# A nanobody against a DUF4258 domain-containing protein

The target was a DUF4258 domain-containing protein from the TACK group.

Target sequence: MRVPPIVTVTRHCLKRVLERAQVYDRIEGLKLVEKVLREGEIVDERGRHLLVKLGKHYIILRRAEEGYLAVSYTIGVVPRGFTERLRGRRFEPGFTIKLARSRR

Starting nanobody, numbered sequentially along the chain: QVQLVESGGGLVQPGGRLRLSCAASGFTTNEIIMQWYRQSPGTERELVAAIVPAFEALDYGDSVKGRFTISRDNAKTTVYLEMNSLKPEDTATYYCSAEQRGREYWGRGTQVTVSS

Co-folded model of the target and the binder:
Amino acid sequence: MRVPPIVTVTRHCLKRVLERAQVYDRIEGLKLVEKVLREGEIVDERGRHLLVKLGKHYIILRRAEEGYLAVSYTIGVVPRGFTERLRGRRFEPGFTIKLARSRR
Amino acid sequence: QVQLVESGGGLVQPGGRLRLSCAASGFTTNEIIMQWYRQSPGTERELVAAIVPAFEALDYGDSVKGRFTISRDNAKTTVYLEMNSLKPEDTATYYCSAEQRGREYWGRGTQVTVSS
């Protein structure tokens, strides 16, 4: 299953990327998010949330009215029931990116 | 020498429109974030819109979404802010900003006043 073609990276998600992936700036953070979403796999789905994995990188997507929000990022181990801490939380939208569907 | 020069500000009636321009020079790659911020006296600067040309990625502040559009001339180093349906609360000094390699650059700002 492929990640949706339009994703909004929330400010929280980008902050987590900068903190946890130790990238130099927001451009490098966005590059990492784009790579995970473009090249990664959806490895779990719970309610309106999808878990995308590329190697040790995980991004949590939340289904929204007109697409998906990337709401969080983690590296290494994802807790079981990864959506429990997300329940009821609101995330400020940030950059919206358009993912190439494939390189055909 | 990085430089950011804003233009296009002015006085406009409610419901009107303006187009701001930010001429940027001294950048050599598309790996930058170009942004518009605004500030009224006594308030913190507020993000209005941002563009990352390398991804064609866009961001807008909640208060302007649907009314403002940020864009960039692909052949030039100019970033635009098209402002439609202007309201008195849009009155502010608008700043062009760029972020690259952890460094921030700012223009001197251009005034937009929305008043009858």
């Amino acid at each position: 299953m492929r990640v949706p073609p339009i994703v909004t990276v929330t400010r929280h998600c980008l902050k987590r990327v900068l903190e946890r992936a130790q990238v130099y700036d927001r451009i490098e953070g966005l590059k990492l998010v784009e790579k995970v979403l473009r090249e990664g796999e959806i490895v779990d789905e719970r309610g309106r949330h999808l878990l995308v994995k590329l190697g040790k990188h995980y991004i949590i997507l939340r289904r929204a009215e007109e697409g998906y929000l990337a709401v969080s990022y983690t590296i290494g181990v994802v807790p079981r029931g990864f959506t429990e801490r997300l329940r009821g939380r609101r995330f400020e939208p940030g950059f919206t990116i358009k993912l190439a569907r494939s390189r055909r | 020498q990085v430089q950011l020069v804003e233009s296009g500000g002015g006085l406009v009636q409610p419901g009107g429109r303006l187009r701001l321009s930010c001429a940027a020079s001294g950048f050599t790659t598309n790996e930058i974030i170009m942004q518009w911020y605004r500030q009224s006296p006594g308030t913190e600067r507020e993000l209005v819109a941002a563009i990352v040309p390398a991804f064609e990625a866009l961001d807008y502040g909640d208060s302007v979404k649907g009314r403002f559009t940020i864009s960039r001339d692909n052949a030039k180093t100019t970033v635009y802010l098209e402002m439609n349906s202007l309201k008195p609360e849009d009155t502010a000094t608008y700043y062009c900003s760029a972020e690259q390699r952890g460094r921030e650059y700012w223009g001197r700002g251009t005034q937009v006043t929305v008043s009858s």

All structures and binding outcomes described here were computed, and none was measured in an experiment.

## CDR2 and the target's helical face

The first design combined F55I, L58I and G102H, and its predicted affinity was higher than the starting nanobody's. In CDR2, F55 had rested against target L30, K31 and E34, and the smaller isoleucine kept L30 and E34. Position 58 bonded to target T96 through its backbone with either side chain. In CDR3, H102 lay against target Y24 and D25, which glycine had only grazed, and hydrogen-bonded to the Y24 backbone. Meanwhile, binder Q35 and R101 lost hydrogen bonds to target R26 and D25, respectively. This design became the reference, the best so far and the basis for further mutations.

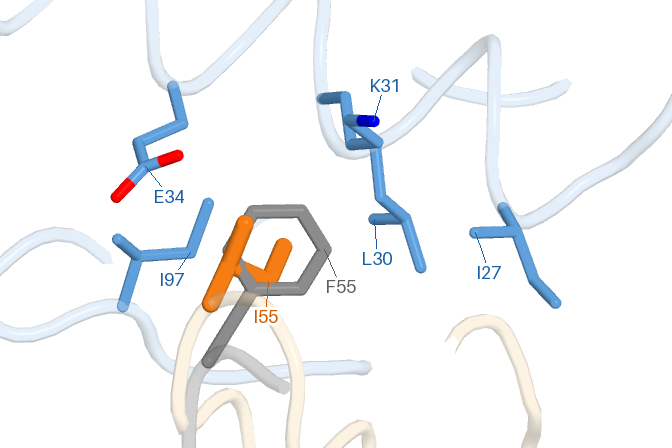
F55I beside target L30, K31 and E34, with the old side chain in gray, the new one in orange and target residues in blue. The close-ups each come from a single predicted structure, whose polar contacts are dashed; a bond that most other predictions lack is treated as absent in the text.

E31D, P53L and H102S left predicted affinity about the same. In CDR1, aspartate preserved the glutamate's salt bridge to target K31, while position 53 had no consistent contact before or after. Serine gave up the histidine's hold on target Y24, but binder Q35 regained its bond to target R26, possibly compensating. The reference was kept.

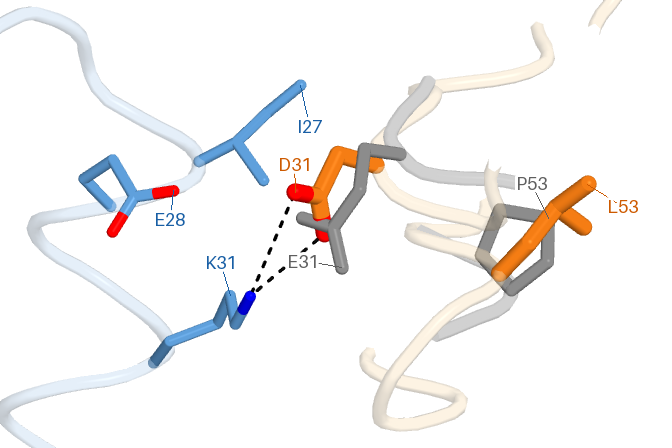
E31D and P53L, shown with target I27, E28 and K31.

The combination of A50G, I55A and R101Y was expected to reduce affinity sharply. Removing the methyl group of binder A50 left little contact with target F95, and A55 touched target L30 and K31 but no longer E34. Y101 settled against target Y24, and new contacts appeared elsewhere, including a salt bridge from binder E56 to target R38. These gains apparently could not offset the trimming of hydrophobic side chains.

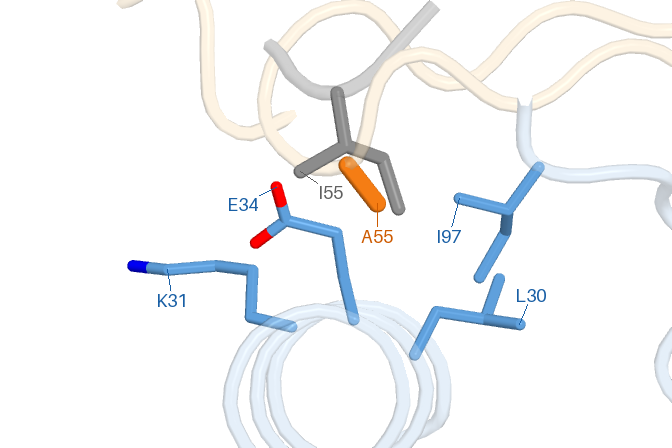
I55A near target L30, K31 and E34.

With I55F, A57S and I58L, the modelled interaction became much weaker. Positions 55 and 58 reverted to their starting residues, so the only novelty was a hydroxyl at 57, where alanine had sat against target F95. Serine hydrogen-bonded to the backbone of target T96, while position 58 lost its own bond to that residue. The serine may have disturbed the backbone pairing along this target strand.

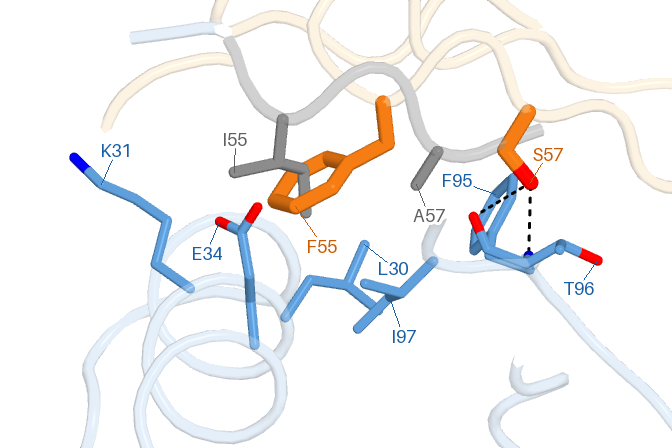
I55F and A57S, with target L30, E34, F95 and T96.

Introducing I58L, R101K and H102G made no appreciable difference to predicted affinity. L58 kept the backbone bond to target T96, and K101, like the arginine, only brushed target Y24 and D25. Glycine surrendered the histidine's contacts at no evident cost. Since this design undid L58I and G102H, it pointed indirectly to F55I as the source of the first gain. The reference did not change.

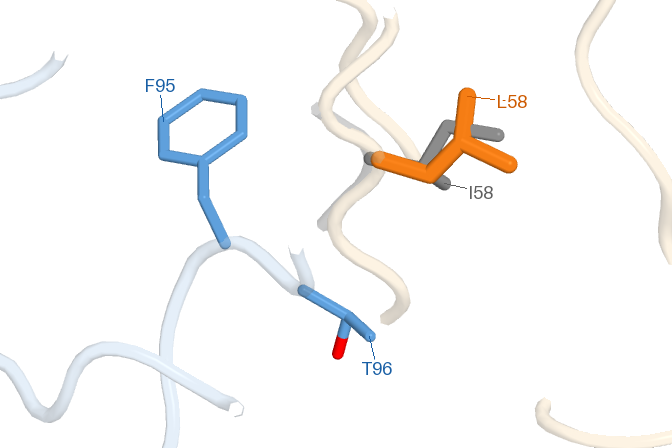
I58L alongside target F95 and T96.

## The CDR1 and CDR2 loops around target K31 and F95

The prolines of E31P, I32P and I55P were expected to hurt binding. P31 could not form the salt bridge to target K31, and position 32 remained at the fringe of target I27. P55 still met target L30 and E34 and added K31, while binder H102 slipped away from target D25. The missing charge pair was a plausible cause, as was proline's restriction of the loop backbones.

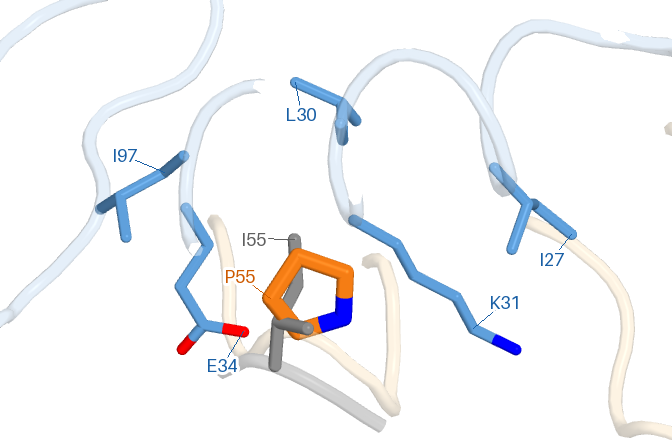
I55P among target I27, L30, K31 and E34.

Predicted affinity fell steeply with V52R, D59T and E99Y, and no reliable bound arrangement emerged. In the reference, binder V52 and D59 lay against target F95, and binder E99 formed a salt bridge with target R26. The mutations put a long, charged side chain at a hydrophobic contact and removed acids facing a basic target. Any of these could have been responsible.

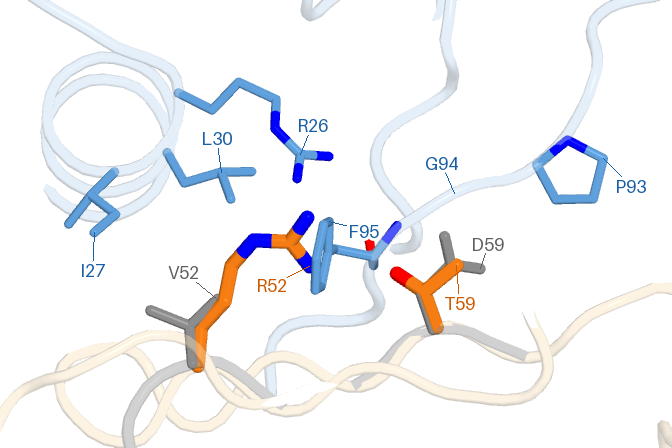
V52R and D59T laid onto the reference's pose, near target R26, G94 and F95.

I32V, P53L and A54V together were expected to enhance affinity. V32 skimmed target I27 as isoleucine had, and position 53 stayed clear of the target. The visible change was at 54, where alanine had made no lasting contact and valine reached target K31. Lysine's long hydrocarbon stem can support a small hydrophobic group, making A54V the likeliest contributor, although it was not tested alone. This design became the reference.

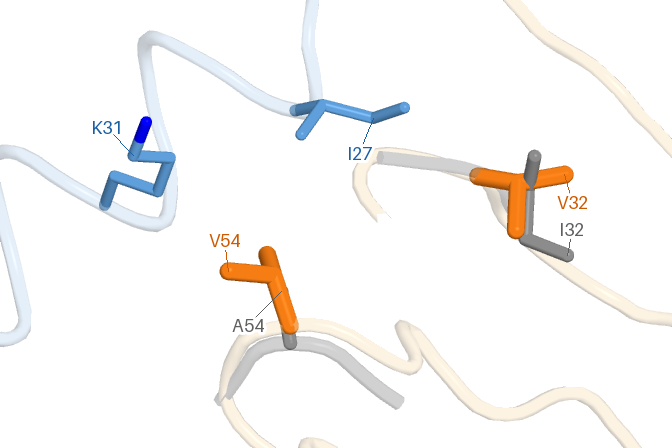
A54V and I32V next to target I27 and K31.

A design carrying E31K and V52K had far lower predicted affinity and could not be placed on the target with confidence. Binder E31 had paired with target K31, so lysine turned an attraction into a likely repulsion. K52 replaced the valine against target F95. As with arginine at that position, burying a charge beside an aromatic ring may have been costly.

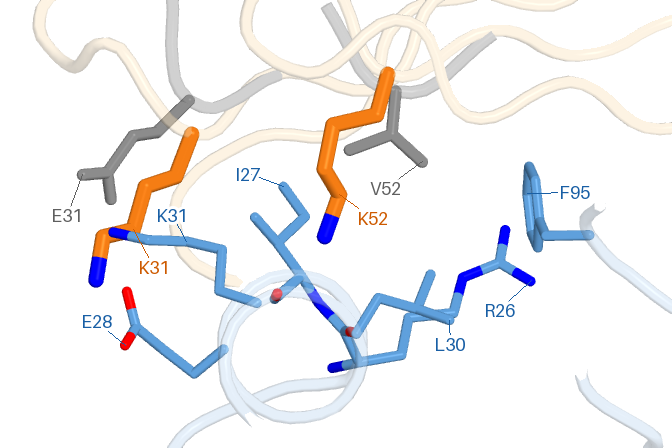
V52K and E31K superimposed on the reference's pose, with target I27, K31 and F95.

Pairing E31D with Q100R strengthened the modelled interaction. D31 had the same partners as glutamate, forming a salt bridge with target K31 while sitting near the like-charged E28. R100 lightly touched target I27, where glutamine had made no regular contact, and neighboring binder R101 recovered its backbone hydrogen bond to target D25. Because E31D had appeared earlier in a neutral design, a subtle adjustment of CDR3 by Q100R was a reasonable guess at the cause. Both mutations entered the reference.

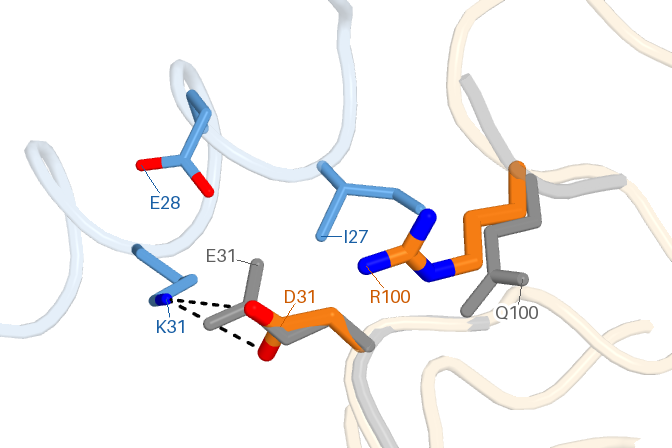
E31D and Q100R, shown with target I27, E28 and K31.

## The target's F95 strand and Y24 loop

Predicted affinity was lower after I51W and H102R. Tryptophan, despite its size, made no more contact with target F95 than isoleucine had. R102 preserved the hydrogen bond and packing at target Y24 but lost the packing on D25. Given how well serine and glycine had been tolerated at 102, the bulk at 51 was the stronger suspect: this position usually points into a nanobody's own core.

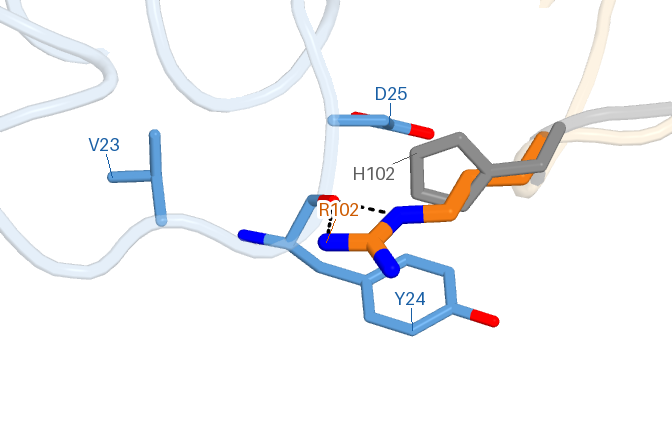
H102R beside target V23, Y24 and D25.

D31V, E56W and A57L were expected to hurt binding severely, and they yielded no dependable model of the complex. Valine removed the binder's charge partner for target K31, and tryptophan added bulk where E56 had only grazed target T96. Leucine had to fit where the small A57 met target F95, so crowding may have compounded the loss of the salt bridge.

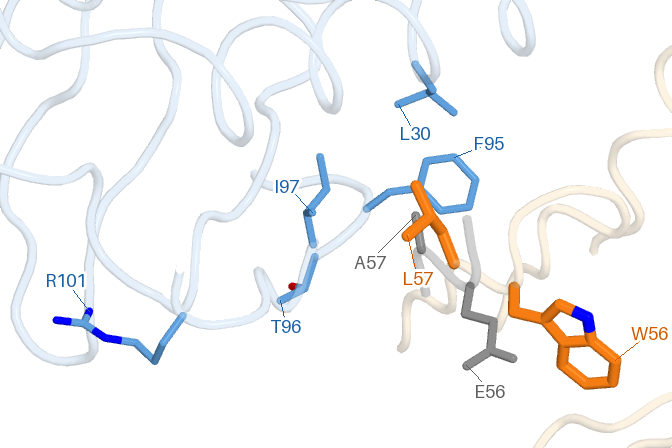
A57L and E56W, with target L30, F95, T96 and I97.

The modelled interaction weakened with A50S, I51Y and V54T. S50 still lay against target F95 but brought a hydroxyl to a nonpolar contact, and Y51 lost even the faint touch that isoleucine had made there. Threonine is shaped much like valine, yet T54 only brushed target K31 and I27. The result was consistent with a preference for nonpolar groups at 50 and 54, or with another poor fit of a large ring at 51.

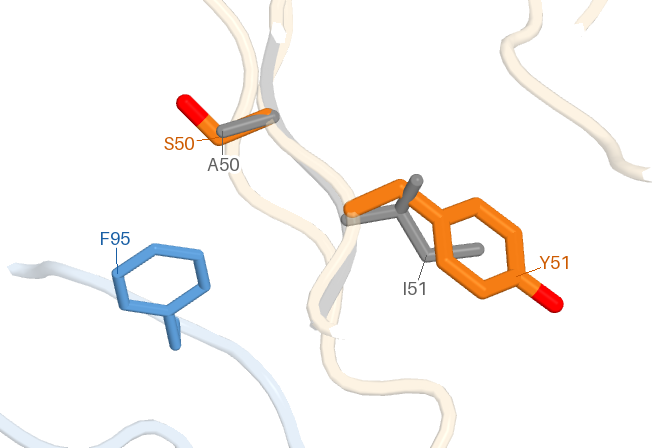
A50S and I51Y near target F95.

For A50Y with D59E, predicted affinity dropped a long way. The local contacts did not explain this: Y50 still met target F95, and E59 kept the aspartate's salt bridge to target R11 and its packing on G94 and F95. Farther off, binder Q35, R101 and H102 lost their hydrogen bonds to target R26, D25 and Y24, respectively. The larger side chains may have wedged the nanobody out of position.

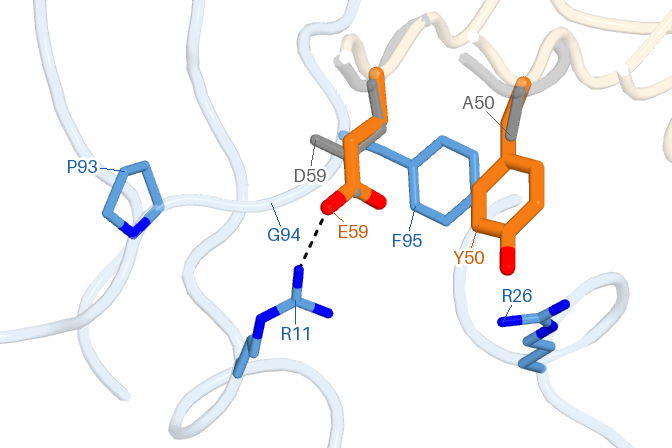
D59E and A50Y, with target R11, R26, G94 and F95.

## The charged contacts and neighboring hydrophobic surface

I33N, E99D and R101D were expected to reduce affinity greatly. Binder I33 had covered target R26 and I27, whereas the polar asparagine kept only I27. D99 maintained the salt bridge to R26, but binder Q35 lost its hydrogen bond there. D101 stayed against target Y24 while bringing a negative charge close to target D25. Poorer packing and charge repulsion could both have contributed.

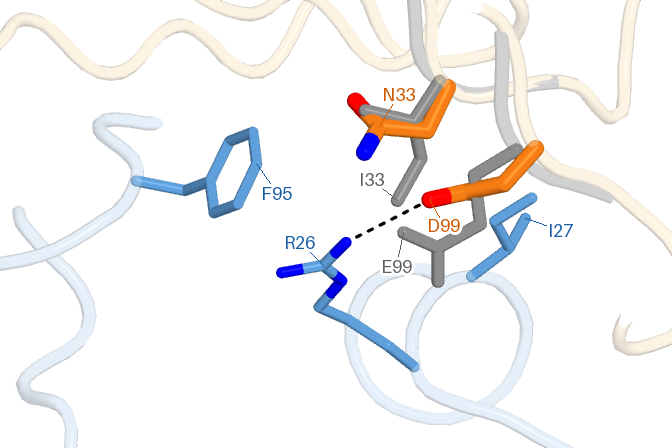
I33N and E99D beside target R26, I27 and F95.

A much weaker modelled interaction followed I51E, I55V and D59N. Asparagine kept the packing on target G94 and F95 but, lacking a charge, lost the salt bridge to target R11. E51 remained marginal to the interface and probably placed an acid in the binder's core. V55 still reached target L30 and E34 and added K31, so the charge changes looked more damaging than the shorter side chain.

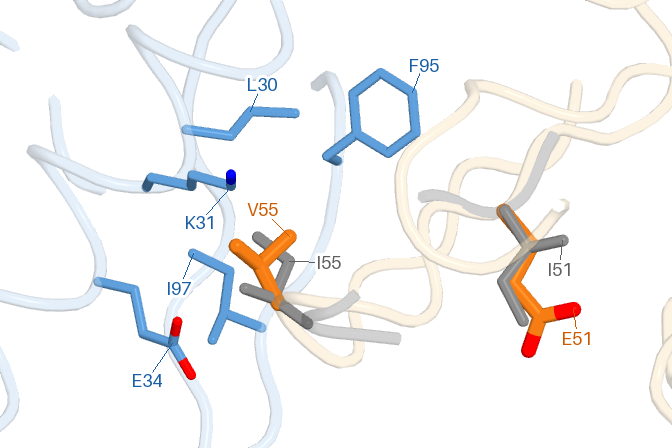
I55V and I51E, with target L30, K31, E34 and F95.

With D31Q, I33T and I55M, predicted affinity was far lower. Neutral glutamine gave up the salt bridge to target K31, and threonine only skimmed target R26 and I27, which isoleucine had covered. The flexible M55 extended its reach to target K31 and I97, but binder R101 and H102 lost their hydrogen bonds to the Y24 loop. Broader contact at 55 evidently did not make up for the losses elsewhere.

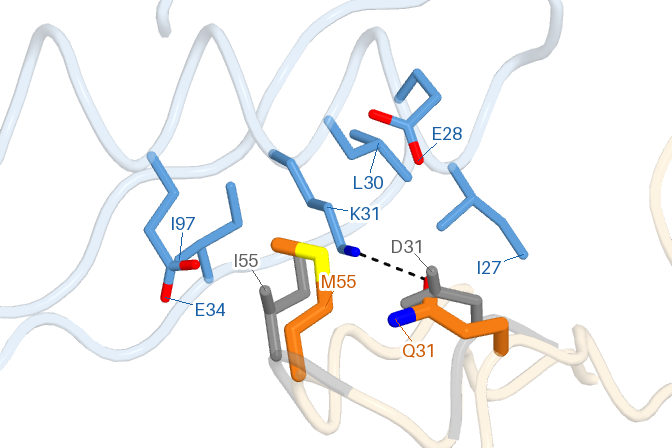
I55M and D31Q among target I27, E28, L30, K31, E34 and I97.

D31E and I58L were expected neither to help nor to hurt, and the reference stood. Glutamate retained the salt bridge to target K31, and leucine retained the backbone bond to target T96. Charge thus seemed to matter more than length at binder position 31, which also supported Q100R as the source of the earlier gain.

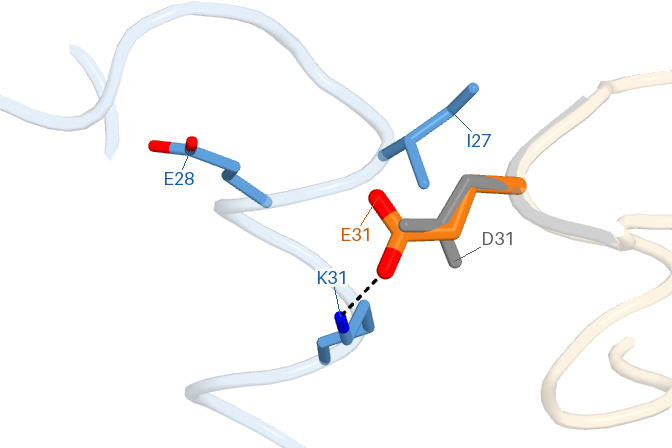
D31E near target I27, E28 and K31.

Combining A57I, I58L and H102V made the modelled interaction far weaker. I57 touched target L30 and I97 as well as F95, but binder I55 lost target E34 and binder R101 lost its packing on target Y24. L58 kept its backbone bond, while V102 gave up the hydrogen bond to Y24. Leucine at 58 and the loss of histidine at 102 had both been tolerated before, so the likeliest explanation was that isoleucine overfilled the space at 57.

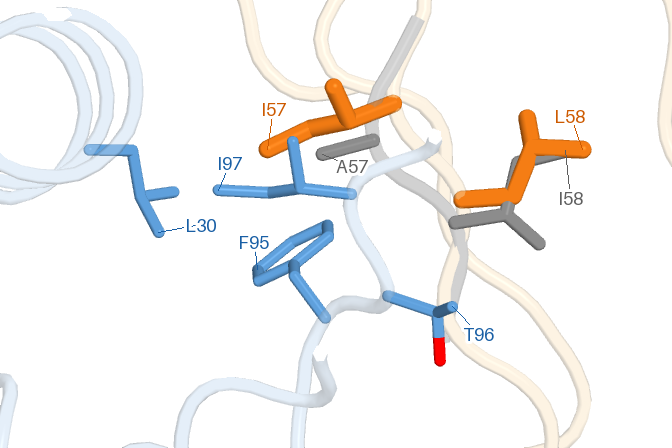
A57I and I58L against target L30, F95, T96 and I97.

## The interface as a whole

The best design was the reference established by E31D and Q100R, which also carried I32V, P53L, A54V, F55I, L58I and G102H. Its predicted affinity was far higher than the starting nanobody's, and its interface was modelled with confidence.

Final sequence: QVQLVESGGGLVQPGGRLRLSCAASGFTTNDVIMQWYRQSPGTERELVAAIVLVIEAIDYGDSVKGRFTISRDNAKTTVYLEMNSLKPEDTATYYCSAERRHREYWGRGTQVTVSS

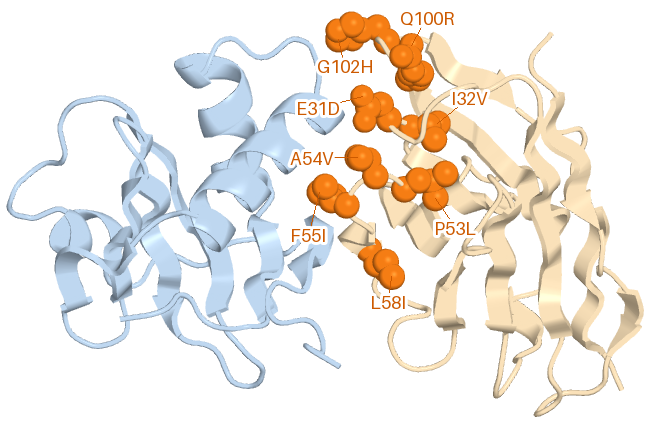
The final complex, with the target in pale blue, the binder in pale orange and side chains that differ from the start as orange spheres.

Because mutations were always made in groups, the preferences at individual positions remained inferences. Around target F95, the predictions favored compact nonpolar side chains: alanine at binder positions 50 and 57 and valine at 52, supported by isoleucine at 51. Against the target's helix, they favored isoleucine at 33 on R26 and I27, valine at 54 on K31, and isoleucine at 55 on L30 and E34.

They also favored acids opposite the target's basic residues, with aspartate or glutamate at binder position 31 for K31, D59 for R11, and E99 for R26, joined there by Q35. Position 58 bonded to target T96 through its backbone and accepted isoleucine or leucine. In CDR3, arginine at 100 appeared useful, 101 accepted arginine or lysine, and 102 tolerated small residues in place of histidine.

The predictions argued against removing those acids, placing an acid near target D25, making positions 33 or 54 polar, or crowding target F95 with bulky or charged side chains. Extra contacts at one position were of little predicted value when the rest of the interface loosened.